Mutational analysis of a minibinder against a TIGR02450 family Trp-rich protein

The binder covers a surface of the TIGR02450 family Trp-rich protein formed mainly by strands and their adjoining loops, where hydrophobic side chains lie among polar and charged ones. All structures and binding effects described here are computed, not measured, and may be mistaken.

Target sequence: MHLPARNPLSANKLLNSKWTAALPVNKEKHFIVIKVIEPDTPGAPVTEVELQAVHSQRIQTLPWRALRDASVWRQGWV

Starting minibinder, 82 residues: SEEEEEKYELYERLLEEVAKEMGLKVKSIERFQAGPLIRILRVKLYRPNRRRYVKIVIVIYPESTEEEVRELIRNRLRRVLQ

Predicted starting complex, target first:
């Protein structure tokens, strides 16, 4: 089976999505989206999420489209 | 299991209590378990004087004491009010 170059992902599937870092650093391997940041302008597209590292509980804000990069992120907790 | 049910009931009660203290109204709570030890609540909340609810996920760890869970919830809900 050939793995896709980018992870399939849309804004409406972000919350509670689970991710695995391809190259874990500082024991942070598994992550979960805990909040989708809603834009101030009604109708504007979602751009960012809060992503929590499961092990350290550290929360970071990042563009959700970064999760599409399959060289950095694998979908699920693997 | 009965132990899992008791844990989720505790976490839901703590969430309701802390939300009430902070002026947030819980619209709904959904339970998820991800892996053997991680408990997840997906929570919809109303902020004061707002019509739209917000959605967040709270991750609860098995080794956390009741007070640690309460403080974790408080910290997460504080971010909702910001």

The binder's third strand lies along the target's I32 to K35 segment, with further contacts from its second strand, second helix and loops. Each round mutates the working design, the best binder so far, and is compared with it.

Round 1 changes R to V at position 42 and V to F at position 57, and the modelled interface deteriorates sharply. Both original strand residues rest against the target's L15, and V57 also meets the target's N16 and I34, forming a backbone hydrogen bond with the latter. The variant cannot be placed reliably. The ring may crowd the paired strands, but the two effects are not separable.

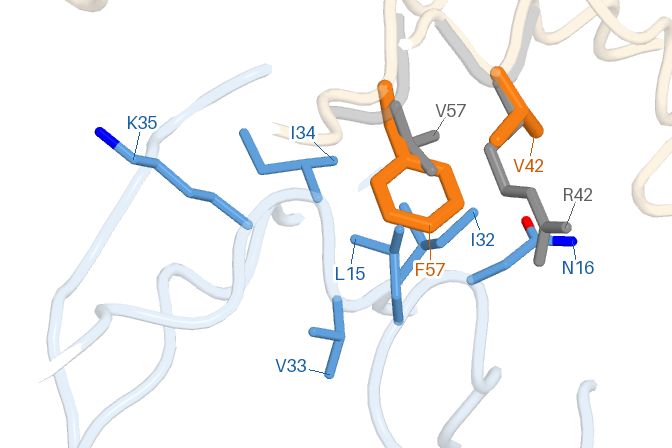
V to F at position 57 and R to V at position 42, with old side chains in gray, new ones in orange and target residues, including L15, N16 and I34, in blue. In every panel, a dashed line is a polar contact in that particular model; the description keeps to bonds found in a majority of the models.

Round 2, I to V at position 56 with V to L at position 57, is predicted to impair binding severely. The binder's I56 lies against the target's K35, beside the backbone pairing made by V57. No dependable binding mode emerges, suggesting that this stretch of the third strand needs a particular shape as well as hydrophobicity.

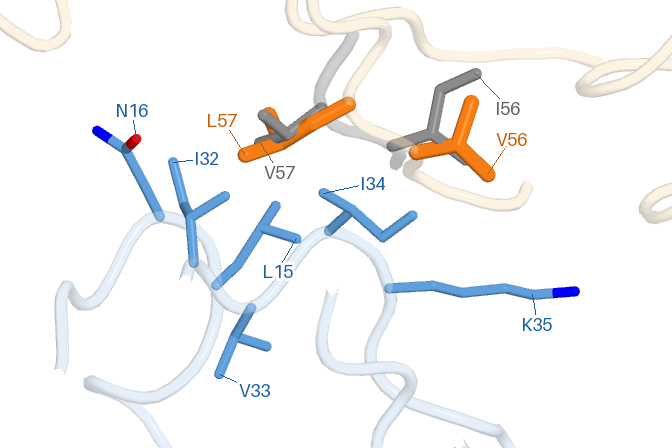
V to L at position 57 and I to V at position 56, near the target's L15, I34 and K35.

With Y to N at position 61 and R to I at position 76, round 3 greatly underperforms in silico. The loop residue Y61 lies against the target's V54 and Q57 and hydrogen bonds to the V54 backbone, while the helical R76 covers the target's I34. Both shorter replacements only graze the target, and new contacts elsewhere apparently fail to compensate.

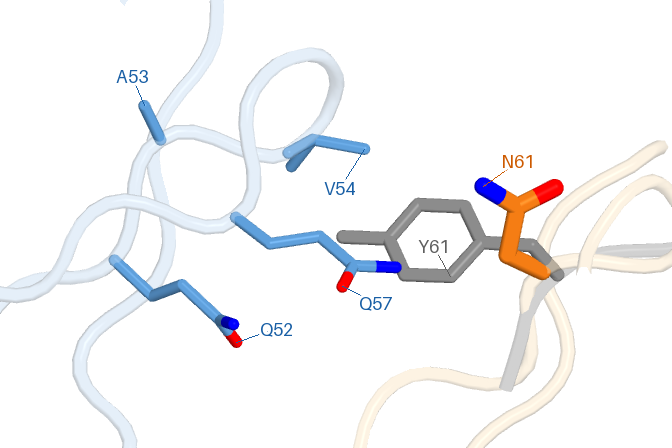
Y to N at position 61, near the target's V54 and Q57.

Round 4 changes R to Y at position 79 and is predicted to impair binding. From the second helix, R79 forms a salt bridge with the target's E50, whereas Y79 merely brushes the target's K35. Loss of the charge pair is the likely cost.

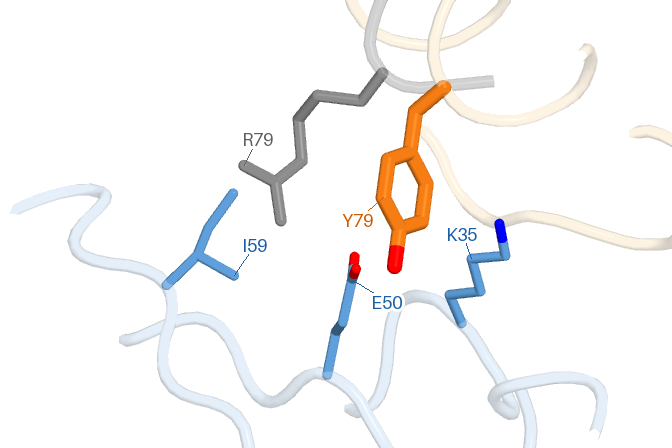
R to Y at position 79, with the target's K35, E50 and I59.

In round 5, V to T at position 57, the modelled interface deteriorates markedly. The new side chain has nearly the same shape, yet the complex becomes uncertain. A hydroxyl is plausibly costly to bury where V57 sits against the target's hydrophobic L15 and I34.

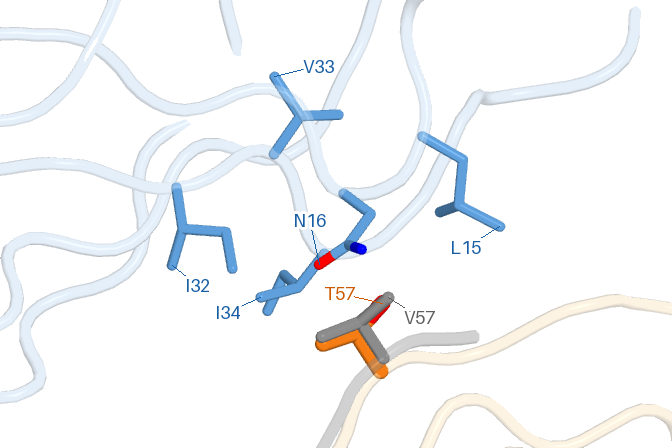
V to T at position 57, with the target's L15, N16 and I34.

Round 6 changes R to K at position 76 and underperforms in silico by a wide margin. The charge is retained, but the binder has no reliable placement. The longer reach and flat guanidinium group of R76 may suit the target's I34 in a way that positive charge alone cannot.

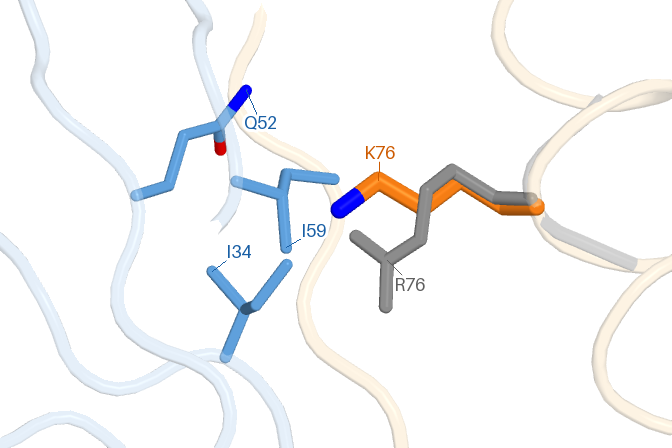
R to K at position 76, near the target's I34, Q52 and I59.

Round 7 changes I to E at position 40 and is predicted to improve binding. On the second strand, I40 only skims the target's N16, K18 and I32, while E40 forms a salt bridge with K18, the probable source of the gain. The binder shifts, bringing its I38 against the target's H30 and its R42 close to the like-charged K18, and giving up contacts with the target's L15 and K35. E40 is carried forward.

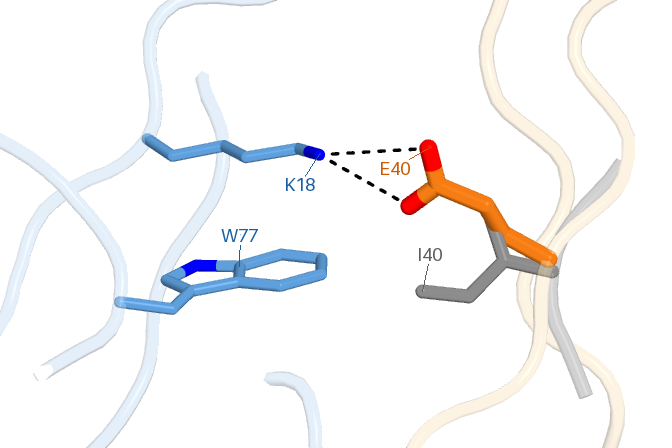
I to E at position 40, with the target's K18 and W77.

Round 8, Y to P at position 61, heavily underperforms the new working design in silico. P61 still meets the target's Q57 but loses both the packing and the hydrogen bond to the target's V54, and the binder shifts again. This suggests that contact with Q57 alone is insufficient, although P61 may also distort the loop.

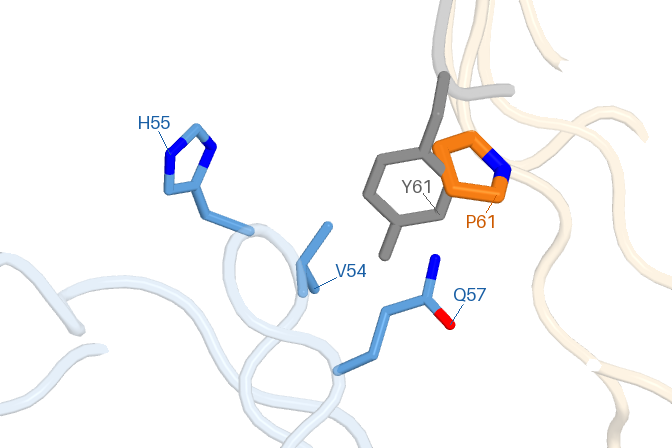
Y to P at position 61, near the target's V54, H55 and Q57.

Round 9 combines E to Y at position 40 with V to W at position 57, and the modelled interface deteriorates badly. The mutations remove the charge that pairs with the target's K18 and put a bulky ring where V57 now meets the target's N16 and I32. Either could explain why no credible complex results.

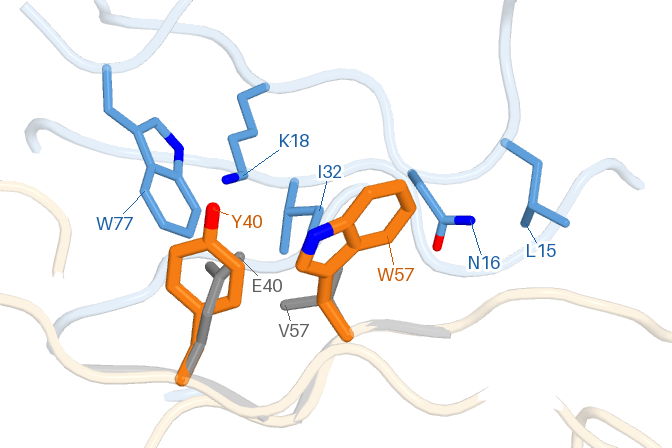
V to W at position 57 and E to Y at position 40, near the target's N16, K18 and I32.

In round 10, I to R at position 38 and R to H at position 79 are predicted to impair binding greatly. The loop residue I38 lies against the target's aromatic H30 and W77, and R79 pairs with the target's E50. The variant's position is unresolved, but R38 brings charge to a packing site, and the shorter, mostly neutral H79 is unlikely to sustain the salt bridge.

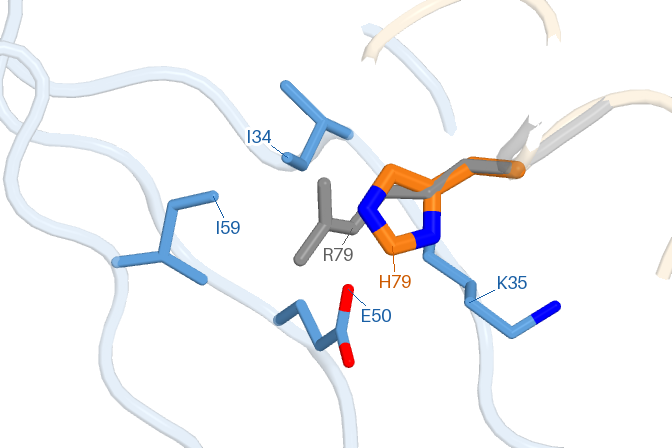
R to H at position 79, with the target's I34, E50 and I59.

With N to E at position 49 and L to I at position 72, round 11 outperforms the working design in silico. Local contacts do not explain this: loop position 49 makes no lasting contact before or after, and helix position 72 only grazes the target's Q57 in both forms. The binder shifts, however, so that E40 also hydrogen bonds to the target's N16 and meets its I32, while R42 leaves the target's K18 and returns to L15. The benefit may be indirect and cannot be assigned to either mutation. Both are carried forward.

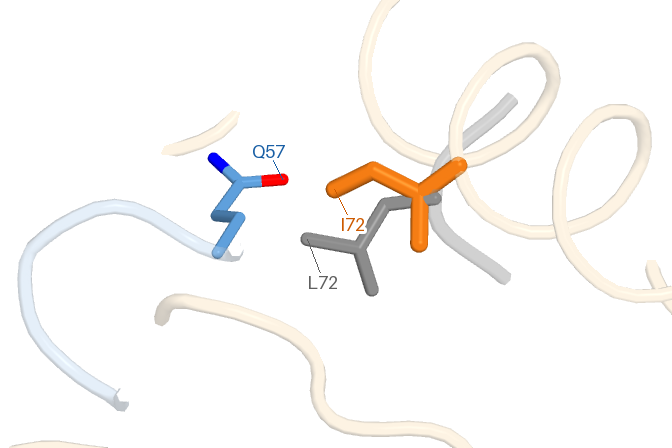
L to I at position 72, beside the target's Q57.

Round 12 changes G to E at position 35 and Y to P at position 61, and the modelled interface deteriorates steeply. The binder's E35 gains a loop contact with the target's W77, but P61 again loses the target's V54, and E40 loses its contacts with the target's N16 and I32. Given round 8, P61 is the likelier cause.

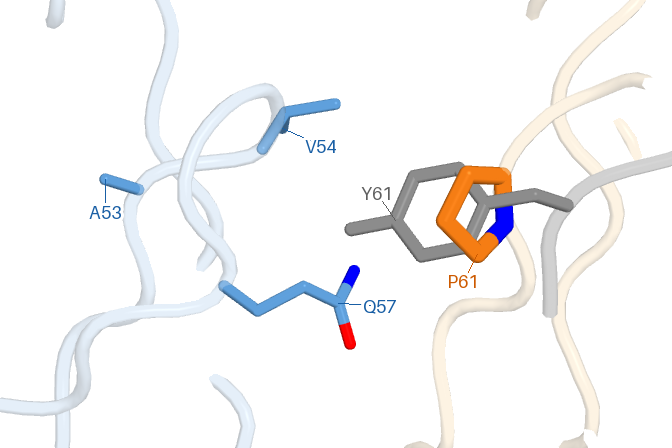
Y to P at position 61, with the target's A53, V54 and Q57.

Round 13, L to P at position 37 with P to K at position 62, leaves predicted binding about the same. Neither original loop residue engages the target steadily. Afterwards P37 just reaches the target's V54 and K62 remains free, consistent with both being peripheral. Neither mutation is kept.

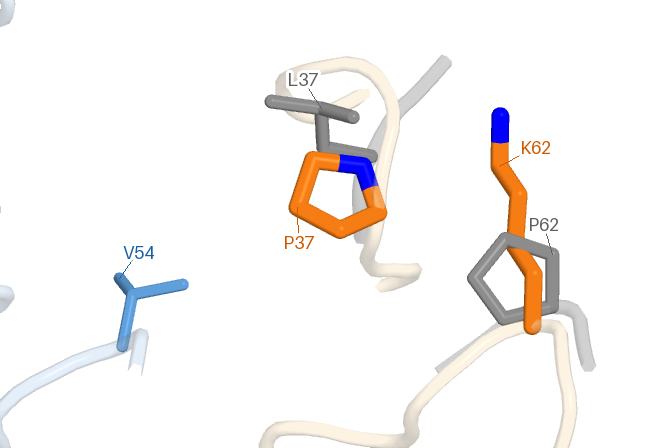
L to P at position 37 and P to K at position 62, with the target's V54.

Round 14 changes R to P at position 42 and roughly matches the working design in silico. R42 rests on the target's L15 and hydrogen bonds to its N16, and P42 does neither. These second-strand contacts appear dispensable, or are offset by new ones with the target's H30 and Q52. The working design retains R42.

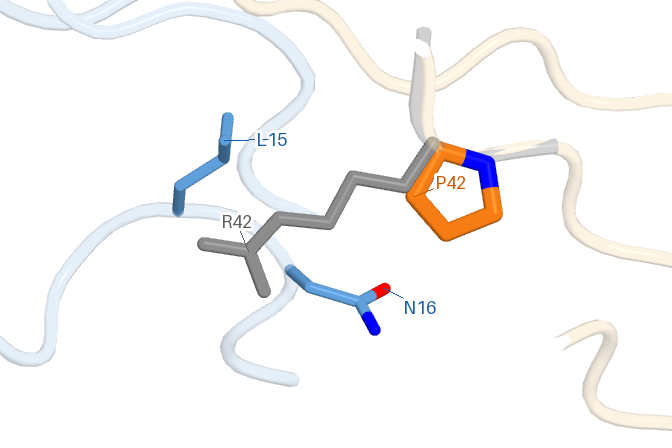
R to P at position 42, near the target's L15 and N16.

In round 15, F to L at position 32 and R to F at position 79 are predicted to impair binding substantially. On the first strand, L32 engages the target's N16 more fully than F32 does, but F79 loses the target's E50 and I59. The binder's R76 takes over the salt bridge with E50 without rescuing the result. Together with round 4, this suggests that an aromatic ring is a poor substitute for R79.

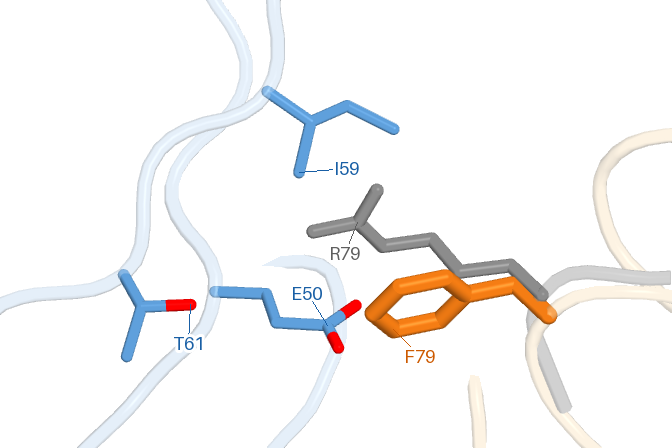
R to F at position 79, with the target's E50, I59 and T61.

Round 16 changes V to F at position 57 alone, and it strongly underperforms in silico. In the working design, V57 again contacts the target's L15, N16 and I34 and pairs with the I34 backbone. F57 instead lies against the target's N16, K18 and I32, and the shifted binder brings its R42 near the like-charged K18. The ring is probably too large for the original site.

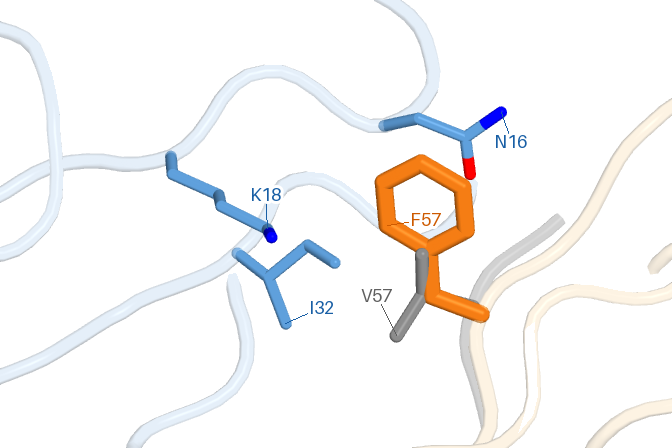
V to F at position 57, near the target's N16, K18 and I32.

After A to V at position 34 and R to E at position 76 in round 17, the modelled interface deteriorates severely. The binder's A34 normally touches the target's W77 from a loop, and R76 covers the target's I34. With no trustworthy complex to inspect, crowding at W77, lost packing and repulsion from the target's E50 all remain possible causes.

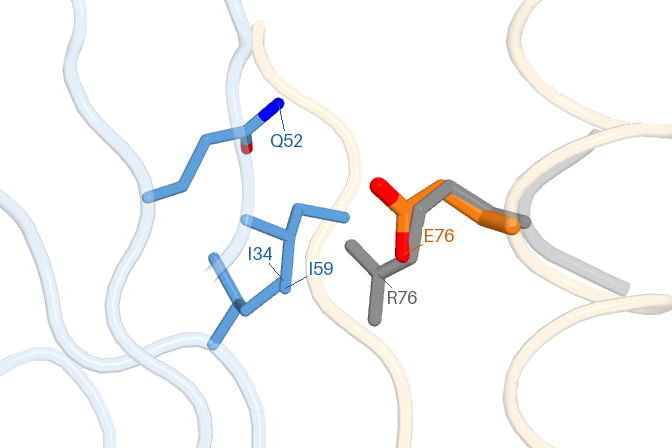
R to E at position 76, with the target's I34, Q52 and I59.

Round 18 pairs V to R at position 57 with Y to F at position 61 and is predicted to impair binding greatly. R57 brings a long, charged side chain to the site at the target's L15 and I34, while F61 lacks the hydroxyl that can bond to the target's V54 backbone. The binder cannot be placed with confidence, and the cost of losing the hydroxyl alone is unknown.

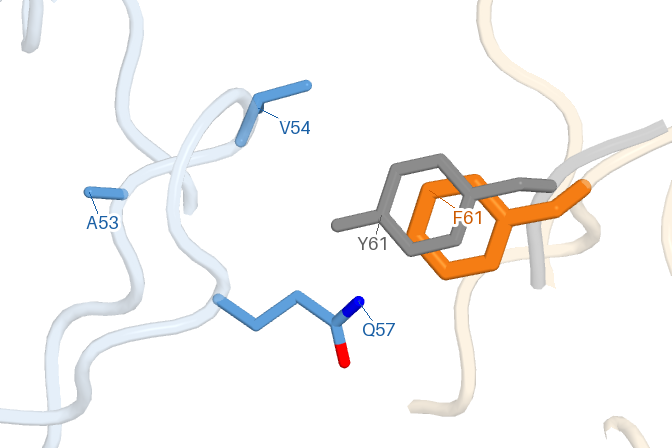
Y to F at position 61, near the target's A53, V54 and Q57.

The best design comes from round 11 and carries I to E at position 40, N to E at position 49 and L to I at position 72. It far outperforms the starting design in silico, and its interface is predicted with confidence.

Final sequence: SEEEEEKYELYERLLEEVAKEMGLKVKSIERFQAGPLIRELRVKLYRPERRRYVKIVIVIYPESTEEEVREIIRNRLRRVLQ

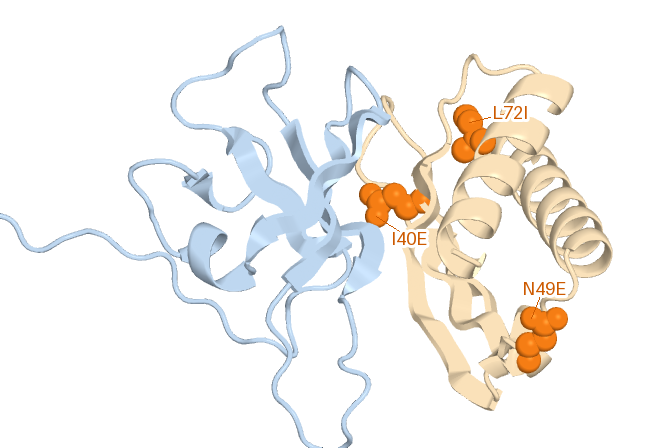
The final complex, with the target in pale blue, the binder in pale orange and side chains that differ from the start as orange spheres.

The predictions favor a binder with a small, branched, nonpolar V57 against the target's L15 and I34, where the backbones pair. Around it, they favor an acidic E40 facing the target's K18, an aromatic, hydrogen-bonding Y61 at the target's V54, and the long, basic R76 and R79 at the target's I34 and E50, respectively. The binder's A34, I38, I56 and V59 add nonpolar contacts, though none is tested alone, and its E49 and I72 are supported only as a pair. Binder positions 37, 42 and 62 tolerate the mutations tried. The models disfavor larger or polar side chains at position 57, P at position 61, aromatic rings at position 79, and even a conservative change to K at position 76.